# Tuning a minibinder against a putative 5'(3')-deoxyribonucleotidase

The target, a putative 5'(3')-deoxyribonucleotidase: MKKSIAVDMDGVLADVETHFLNWYNEKNAAHLQRRDIKGKTEAEAFPKPGIVREYASTKGFFSSVPLMPNAVEGLKILNEHFDVFIVSAAMEFPQSLVEKRDWLEMHFPFIHWQQIVFCGSKRVISTDFMIDDHPKNLNPFKGTGLLFEAFHNVDIPHNNRVKSWQEILQYFKLSSS

The starting 65-residue minibinder: MLSSSDYYRIQTLISQIFRNADGEDKEILREIAKAIEEIWQEGIEVDEEAVKALIKMLEEILKKQ

Backbone model:
Amino acid sequence: MKKSIAVDMDGVLADVETHFLNWYNEKNAAHLQRRDIKGKTEAEAFPKPGIVREYASTKGFFSSVPLMPNAVEGLKILNEHFDVFIVSAAMEFPQSLVEKRDWLEMHFPFIHWQQIVFCGSKRVISTDFMIDDHPKNLNPFKGTGLLFEAFHNVDIPHNNRVKSWQEILQYFKLSSS
Amino acid sequence: MLSSSDYYRIQTLISQIFRNADGEDKEILREIAKAIEEIWQEGIEVDEEAVKALIKMLEEILKKQ
């Protein structure tokens, strides 16, 4: 029986950090860089208040989010060895639901719709593992959590931090190099 | 170098077309999206006129749906 893994979308499959920066810089004629948001909370990261919530509520934001490096091949390998479930707290931004479903179908066609979980709270998720970029989802999780590094969590200690899909595969001993 | 605005426009157009496409057309759209993703991730140089032509072609396809 394969072990199960809950895999986050935003910050794990979908490069929302890059997307927020690019949208902000274009809409504001600005030159904000990754170092300018590093270590800040999502609420504090941008010079204008409410940027993250504003963009996450905007039609089209999630349709065009770039992929995290190596996410497609990494998830494909993981899906061959585990019962993978994509878990996103997408109910917070209802307009994102169709955008996120379509985005997954386009980029990850090997993921069946029954493997997709859109929710409000992740506390009901009882998989063996969870990969997420937010400690609030991992702290109450009873299985083994992997914290995917993101700008807002760089200073937060965690037992199983990963910085890339290569490190996820290494953790599970699935990398061939 | 593919600009971020061209990248986002292309991926948004592909996503909109993809929603109503049949299975064969969906596979073509995935191949286009994959190629654009590789260009953007790896910083591959692209002809700006070719990029604008792709955007126009995708806009025309979406209009016909």
């Amino acid at each position: 029986m394969k072990k199960s893994i809950a895999v986050d979308m935003d910050g794990v499959l979908a490069d929302v950090e890059t997307h927020f920066l690019n949208w902000y810089n274009e809409k504001n004629a600005a030159h904000l860089q990754r170092r300018d948001i590093k270590g800040k909370t999502e609420a504090e990261a941008f010079p204008k208040p409410g940027i993250v919530r504003e963009y996450a509520s905007t039609k089209g934001f999630f349709s065009s989010v770039p992929l995290m490096p190596n996410a497609v091949e990494g998830l494909k390998i993981l899906n061959e060895h585990f019962d993978v479930f994509i878990v996103s707290a997408a109910m917070e931004f209802p307009q994102s639901l169709v955008e996120k479903r379509d985005w997954l179908e386009m980029h990850f066609p090997f993921i069946h719709w029954q493997q997709i979980v859109f929710c409000g709270s992740k506390r009901v998720i009882s998989t063996d593992f969870m990969i997420d970029d937010h400690p609030k989802n991992l702290n109450p999780f009873k299985g083994t959590g992997l914290l995917f590094e993101a700008f807002h969590n760089v200073d937060i200690p965690h037992n199983n931090r990963v910085k890339s899909w290569q490190e996820i595969l290494q953790y599970f001993k699935l990398s061939s190099s | 170098m593919l600009s971020s605005s061209d990248y986002y426009r292309i991926q948004t157009l592909i996503s909109q077309i993809f929603r109503n496409a049949d299975g064969e057309d969906k596979e073509i759209l995935r191949e286009i999206a994959k190629a654009i993703e590789e260009i953007w991730q790896e910083g591959i140089e692209v002809d700006e006129e070719a990029v604008k032509a792709l955007i126009k072609m995708l806009e025309e396809i979406l209009k016909k749906q």

The site on the target combines helical stretches (T18 to E26, S63 and S64, V98 to H107) with loop residues V65 to P69 and P109. The binder faces it with two helices. None of these binders has been made or tested, so every structure and outcome is a prediction.

Each mutant is built on the best design so far, the parent, and compared with it. All swaps are in the binder.

## 1. What does R30Y/E37M do to complex formation?

Complex formation is predicted to be strongly disfavoured. On the parent's second helix, R30 hydrogen-bonds to the backbone of target E105 and M106, and E37 to that of target L67. The mutant cannot be placed reliably. Losing these polar anchors may be why, but the swaps cannot be judged separately.

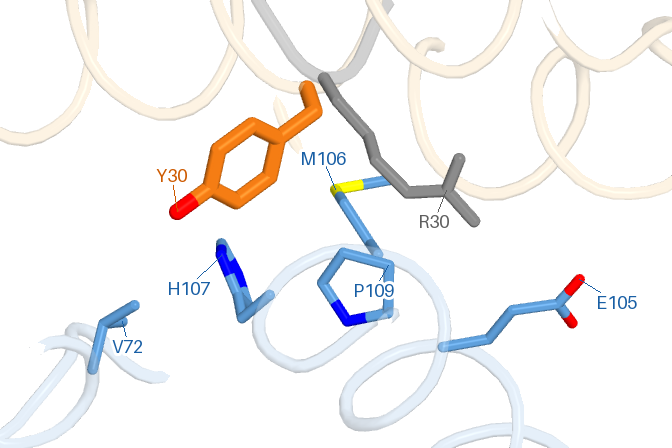
R30Y near target E105, M106 and P109, with the old side chain gray, the new one orange and the target's residues blue. Only one of the repeated predictions is pictured each time, with dashes for its possible hydrogen bonds; the description keeps to bonds found in a majority of the models.

## 2. Is W40M/Q41I harmful or helpful?

Harmful, the model suggests. Further along the second helix, W40 only grazes target T18, N22 and P66, while Q41 hydrogen-bonds to the target's L67 backbone, which an isoleucine side chain cannot do. No dependable binding mode emerges, and either swap could be responsible.

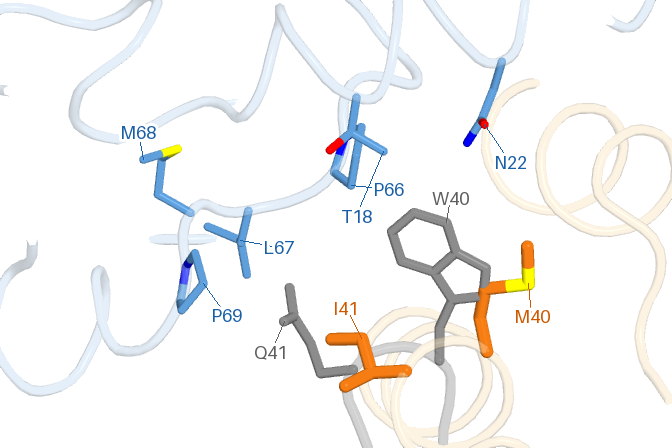
W40M/Q41I beside target T18, N22, P66 and L67.

## 3. How does R30K change affinity for the target?

It is predicted to lower it. Lysine keeps the charge and still rests against target M106, but loses the backbone hydrogen bonds and the contact with target P109. Arginine's broad guanidinium group, which can donate to neighbouring carbonyls at once, seems to matter beyond its charge.

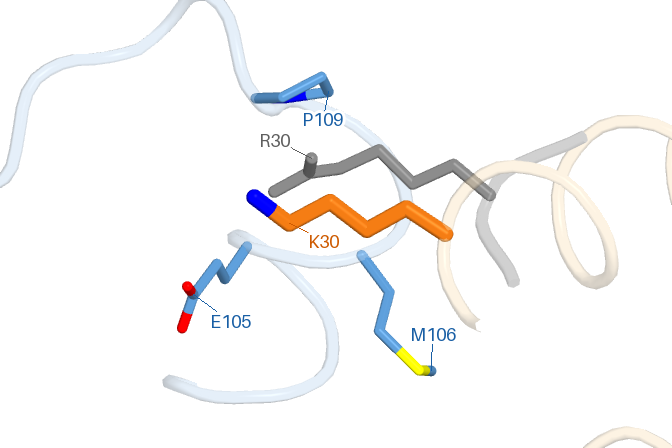
R30K with target E105, M106 and P109.

## 4. Does R19F favour complex formation?

It is predicted to disfavour it strongly. R19, on the binder's first helix, forms a salt bridge with target D102. Phenylalanine offers that carboxylate no partner, which may explain why the model finds no convincing way to dock the mutant.

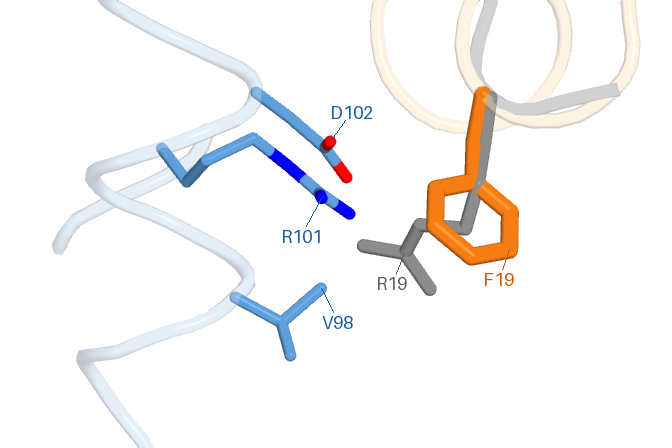
R19F, laid onto the parent's pose, near target V98, R101 and D102.

## 5. Does Y8R/E37L help or harm?

It helps greatly in the prediction, and the mutant becomes the parent. On the first helix, Y8 lay against target H19, N22, W23 and P66 and hydrogen-bonded to N22. R8 lies against H19, W23 and S64 and adds a salt bridge to target E26. L37 gives up the hydrogen bond to target L67 and nestles against P66 and L67.

Elsewhere, binder Y7 trades its contact with target P66 for a bond to the S64 backbone, binder R19 settles against target V98 and D102, and binder Q41 loses its bond to L67. The new salt bridge is a plausible cause of the gain, though this mutant cannot apportion the credit.

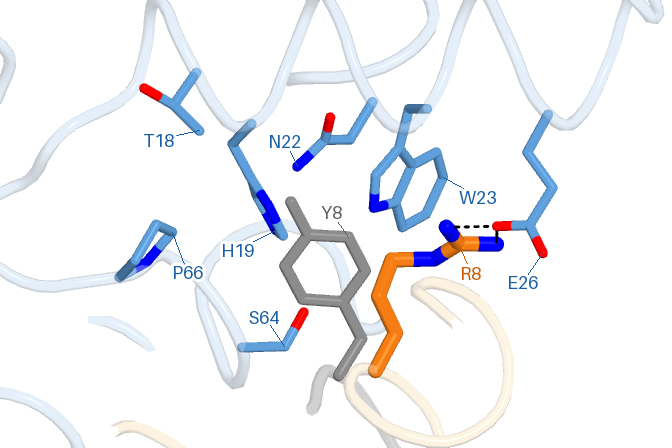
Y8R among target H19, N22, W23, E26 and S64.

## 6. What happens to affinity with F18N/L37Y?

Predicted affinity falls sharply, and the mutant has no trustworthy pose. Binder F18 covered target E105 and M106, and L37 sat against target P66 and L67. Asparagine removes a hydrophobic ring, while tyrosine may crowd the loop; either could account for the fall.

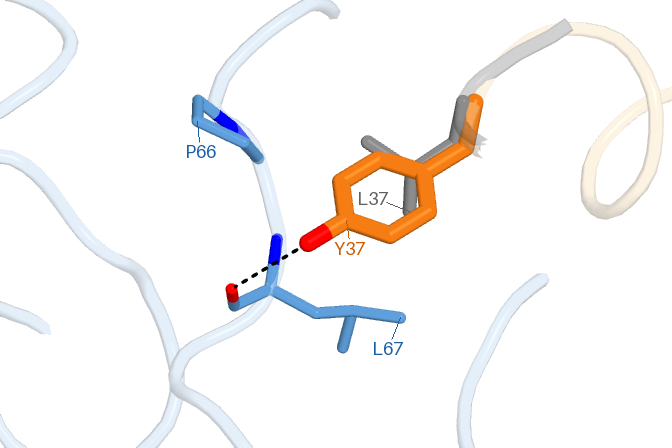
L37Y next to target P66 and L67.

## 7. How does complex formation fare with I14L/Q41L?

It is predicted to be disfavoured. I14, on the first helix, presses against target M106, whereas L14 scarcely reaches it. Q41 was only brushing target P66 and L67, and L41 makes no lasting contact. A looser fit at M106 is a possible cause, though neither swap is tried alone.

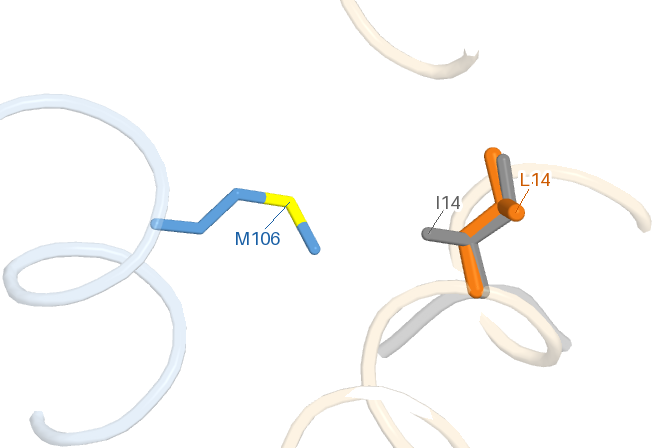
I14L beside target M106.

## 8. Is S15L harmful or helpful?

Helpful, by the model's estimate, and the swap is carried forward. The small serine on the first helix hardly meets target S63, D102 and M106. Leucine fits against these and W103, apparently filling a partly hydrophobic hollow. Binder A33 also gains contact with M106, while binder I14 loses it.

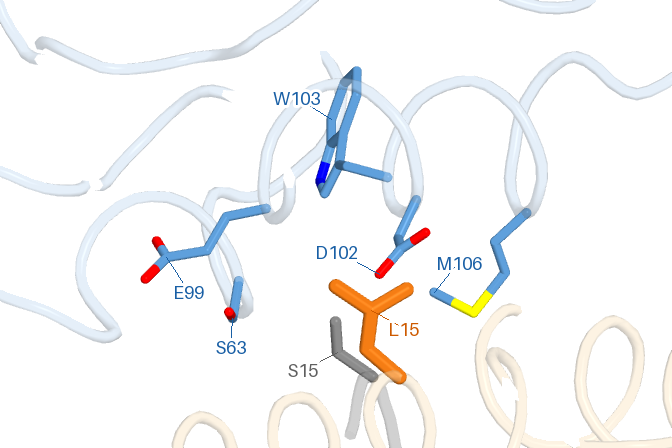
S15L facing target S63, D102, W103 and M106.

## 9. How does R19K change affinity?

It is expected to lower it. Binder R19 leans on target V98 and D102 and forms a salt bridge with D102, despite the like charge of target R101 nearby. Lysine still touches D102 but loses the bridge and V98, and binder Y7 loses its bond to target S64. Arginine's reach and shape appear to be needed here.

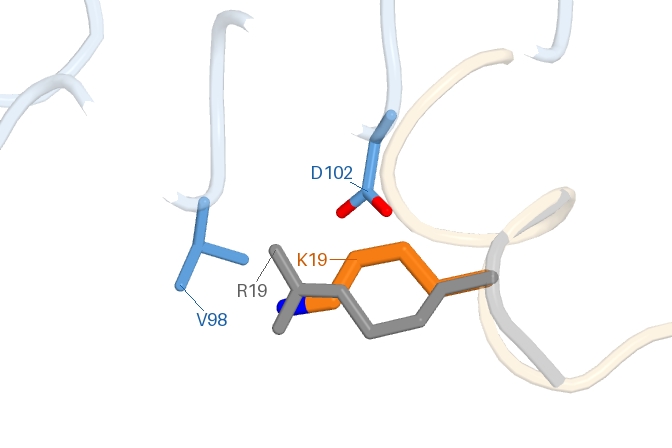
R19K with target V98 and D102.

## 10. What does L37E do to complex formation?

Complex formation is predicted to be favoured, so this return to glutamate enters the parent. Leucine offered only nonpolar contact with target P66 and L67. Glutamate stays against L67 and hydrogen-bonds to its backbone, and binder Q41 regains its own bond there. Binder S4 now meets target N22, and binder Y7 moves from S64 back to P66, which binder W40 leaves.

The loop's backbone seems to want polar partners. The result also suggests that Y8R drove the gain in mutant 5.

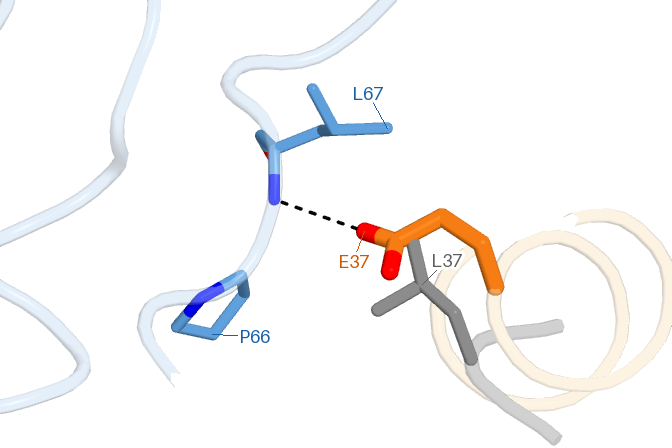
L37E at target P66 and L67.

## 11. Does L15A help or harm?

It harms predicted binding. Where leucine fits against target S63, D102, W103 and M106, alanine only skims S63 and M106. Like the original serine, it is probably too small to fill the space.

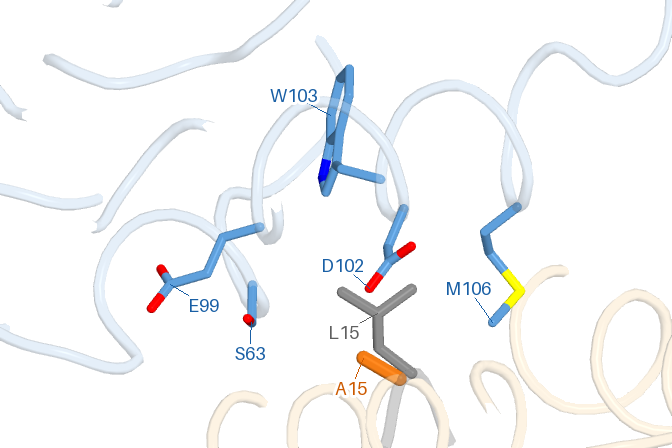
L15A opposite target S63, D102, W103 and M106.

## 12. Does Q11M/Q41R shift affinity?

Predicted affinity stays about the same, and the parent is retained. M11, on the first helix, lies against target S64 as glutamine did, and R41 preserves the hydrogen bond to the target's L67 backbone. Each appears to do its predecessor's job. A new bond from binder S5 to target E26 brings no evident benefit.

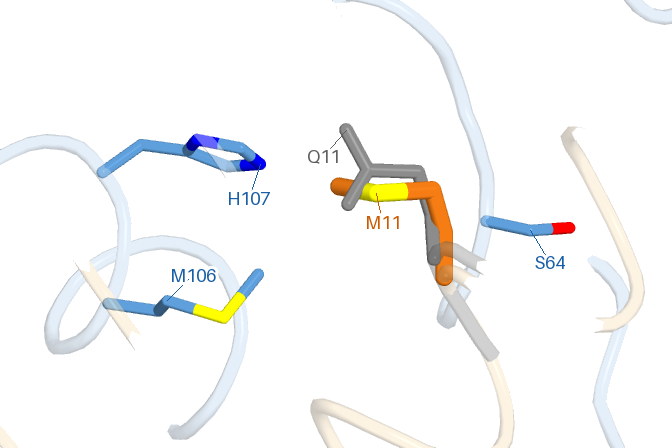
Q11M near target S64, M106 and H107.

## 13. How does complex formation respond to L15F/K26E?

It is predicted to be strongly disfavoured, with no credible arrangement of the two proteins. Phenylalanine may be too bulky for leucine's place by target W103 and M106. Binder K26, on the second helix, formed a salt bridge with target E105, which glutamate would repel. Either swap, or both, may be at fault.

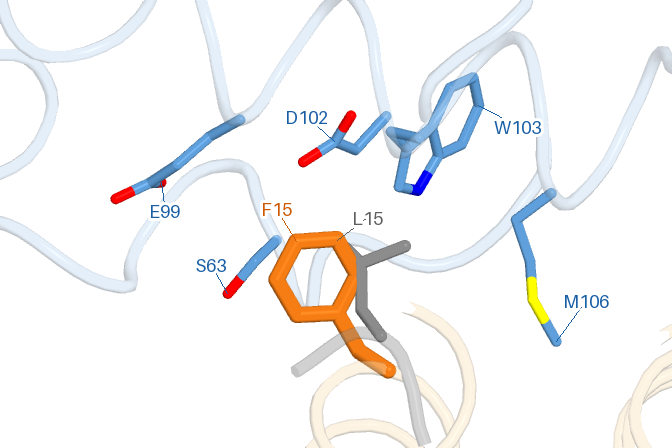
L15F by target S63, D102, W103 and M106.

## 14. Is E37D harmful or helpful?

Harmful, according to the prediction. Aspartate has the same charge but is one carbon shorter. It loses glutamate's hydrogen bond and snug contact with target L67, and only brushes L67 and H107. The carboxylate probably needs the longer chain to reach the backbone.

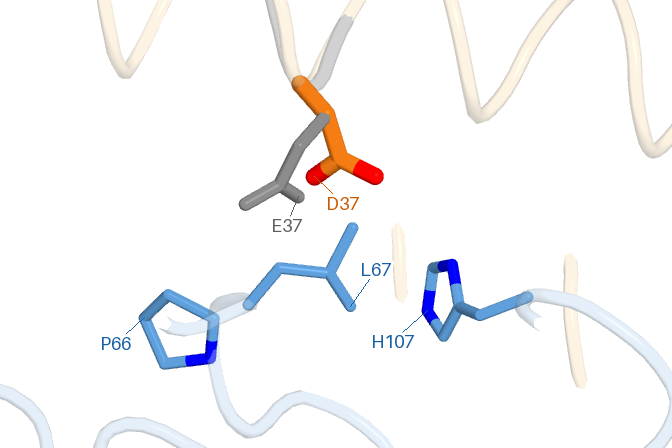
E37D near target P66, L67 and H107.

## 15. What happens to affinity with F18W?

Predicted affinity drops. Tryptophan keeps phenylalanine's contacts with target E105 and M106 and extends to D102, but binder R30 loses its hydrogen bond to the E105 backbone. The larger ring may disturb that neighbouring anchor, at a cost the extra contact does not repay.

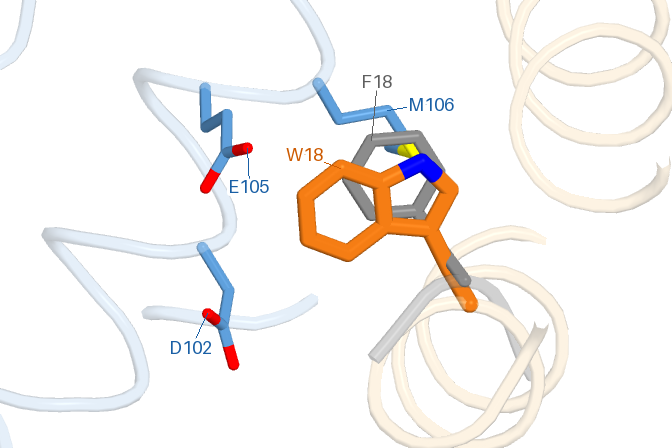
F18W against target D102, E105 and M106.

## 16. Does R30W favour complex formation?

It is predicted to disfavour it strongly, and the mutant's placement becomes uncertain. A rigid indole is unlikely to reproduce arginine's bonds to the backbone of target E105 and M106 while fitting beside P109. This agrees with the setbacks for lysine and the tyrosine-containing mutant.

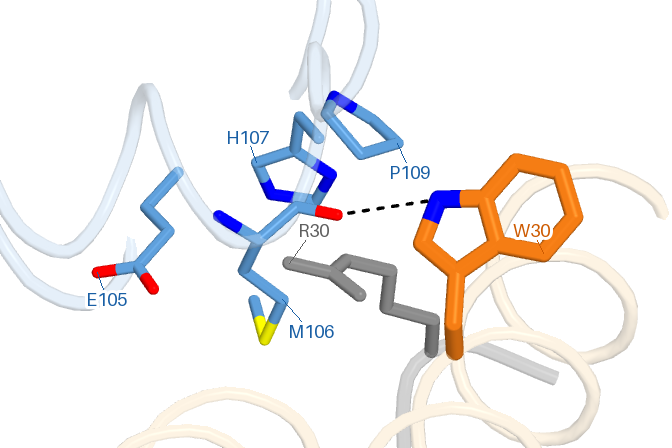
R30W beside target E105, M106, H107 and P109.

## 17. Does R8F help or harm?

It harms binding in the model. Phenylalanine keeps arginine's contacts with target H19, W23 and S64 and adds N22, but cannot form the salt bridge to target E26. Other contacts rearrange, and binder Q41 loses its bond to target L67. As with the original tyrosine, a ring seems a poor substitute for the charge pair.

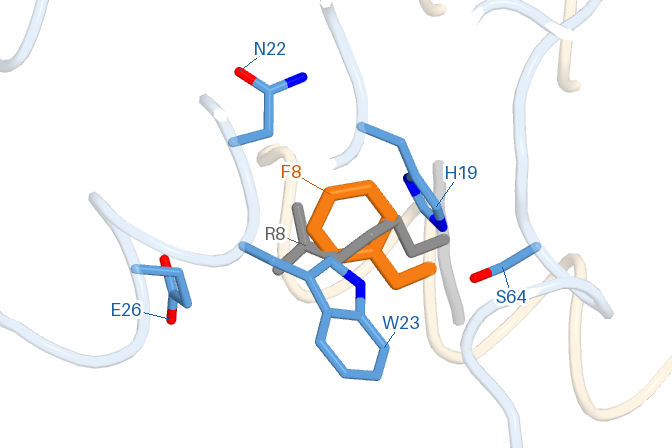
R8F among target H19, N22, W23, E26 and S64.

## 18. How does E37R change affinity?

It is expected to lower it. Arginine still lies against target L67, but neither it nor binder Q41 hydrogen-bonds to that backbone. Binder Y7 also leaves target P66. New contacts from binder S5 to target E26 and binder W40 to P66 do not compensate. Position 37 seems to need a hydrogen-bond acceptor as well as length.

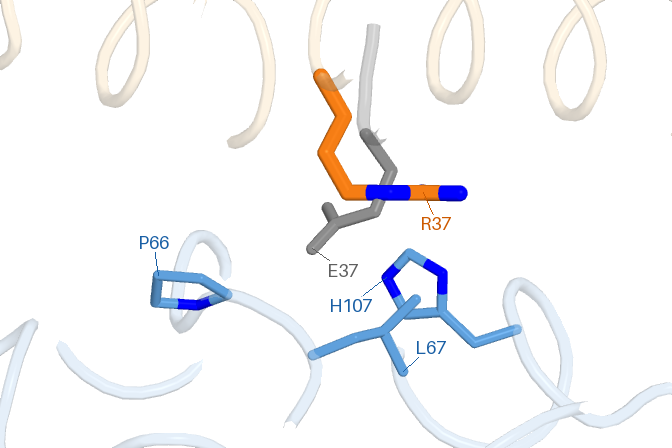
E37R near target P66, L67 and H107.

## What does this target want from a binder?

The best design is mutant 10, which differs from the start by Y8R/S15L. It is predicted to bind far better, with a confidently modelled interface.

Its sequence: MLSSSDYRRIQTLILQIFRNADGEDKEILREIAKAIEEIWQEGIEVDEEAVKALIKMLEEILKKQ

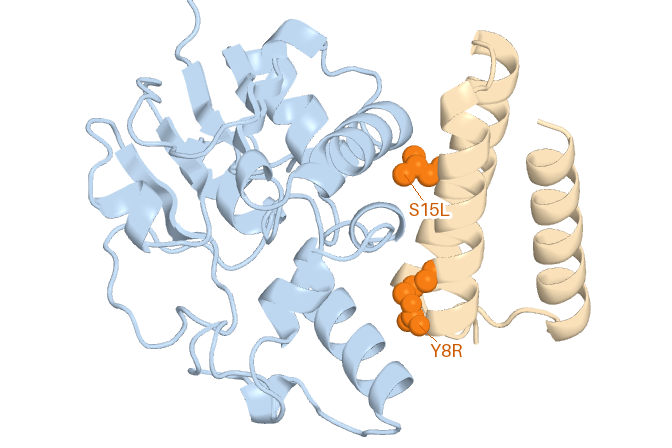
The final complex, with the target pale blue, the binder pale orange and the side chains that differ from the start as orange spheres.

On the binder's first helix, the predictions favour arginines at 8 and 19, paired with target E26 and D102. Between them, they favour leucine at 15 to fill the space by target W103 and M106, and phenylalanine at 18 over E105 and M106. Binder I14 and A33 add to the packing around M106.

On the second helix, they favour side chains that bond to the target's backbone: arginine at 30 for E105 and M106, and glutamate at 37 for L67, supported by glutamine or possibly arginine at 41. Binder K26 pairs with target E105, though its contribution is never isolated.

They argue against aromatic rings in place of the arginines at 8, 19 and 30, small residues at 15, and leucine or arginine at 37. Even the conservative swaps R19K, R30K, E37D and F18W weaken predicted binding, which suggests that this site is sensitive to length and shape as well as charge.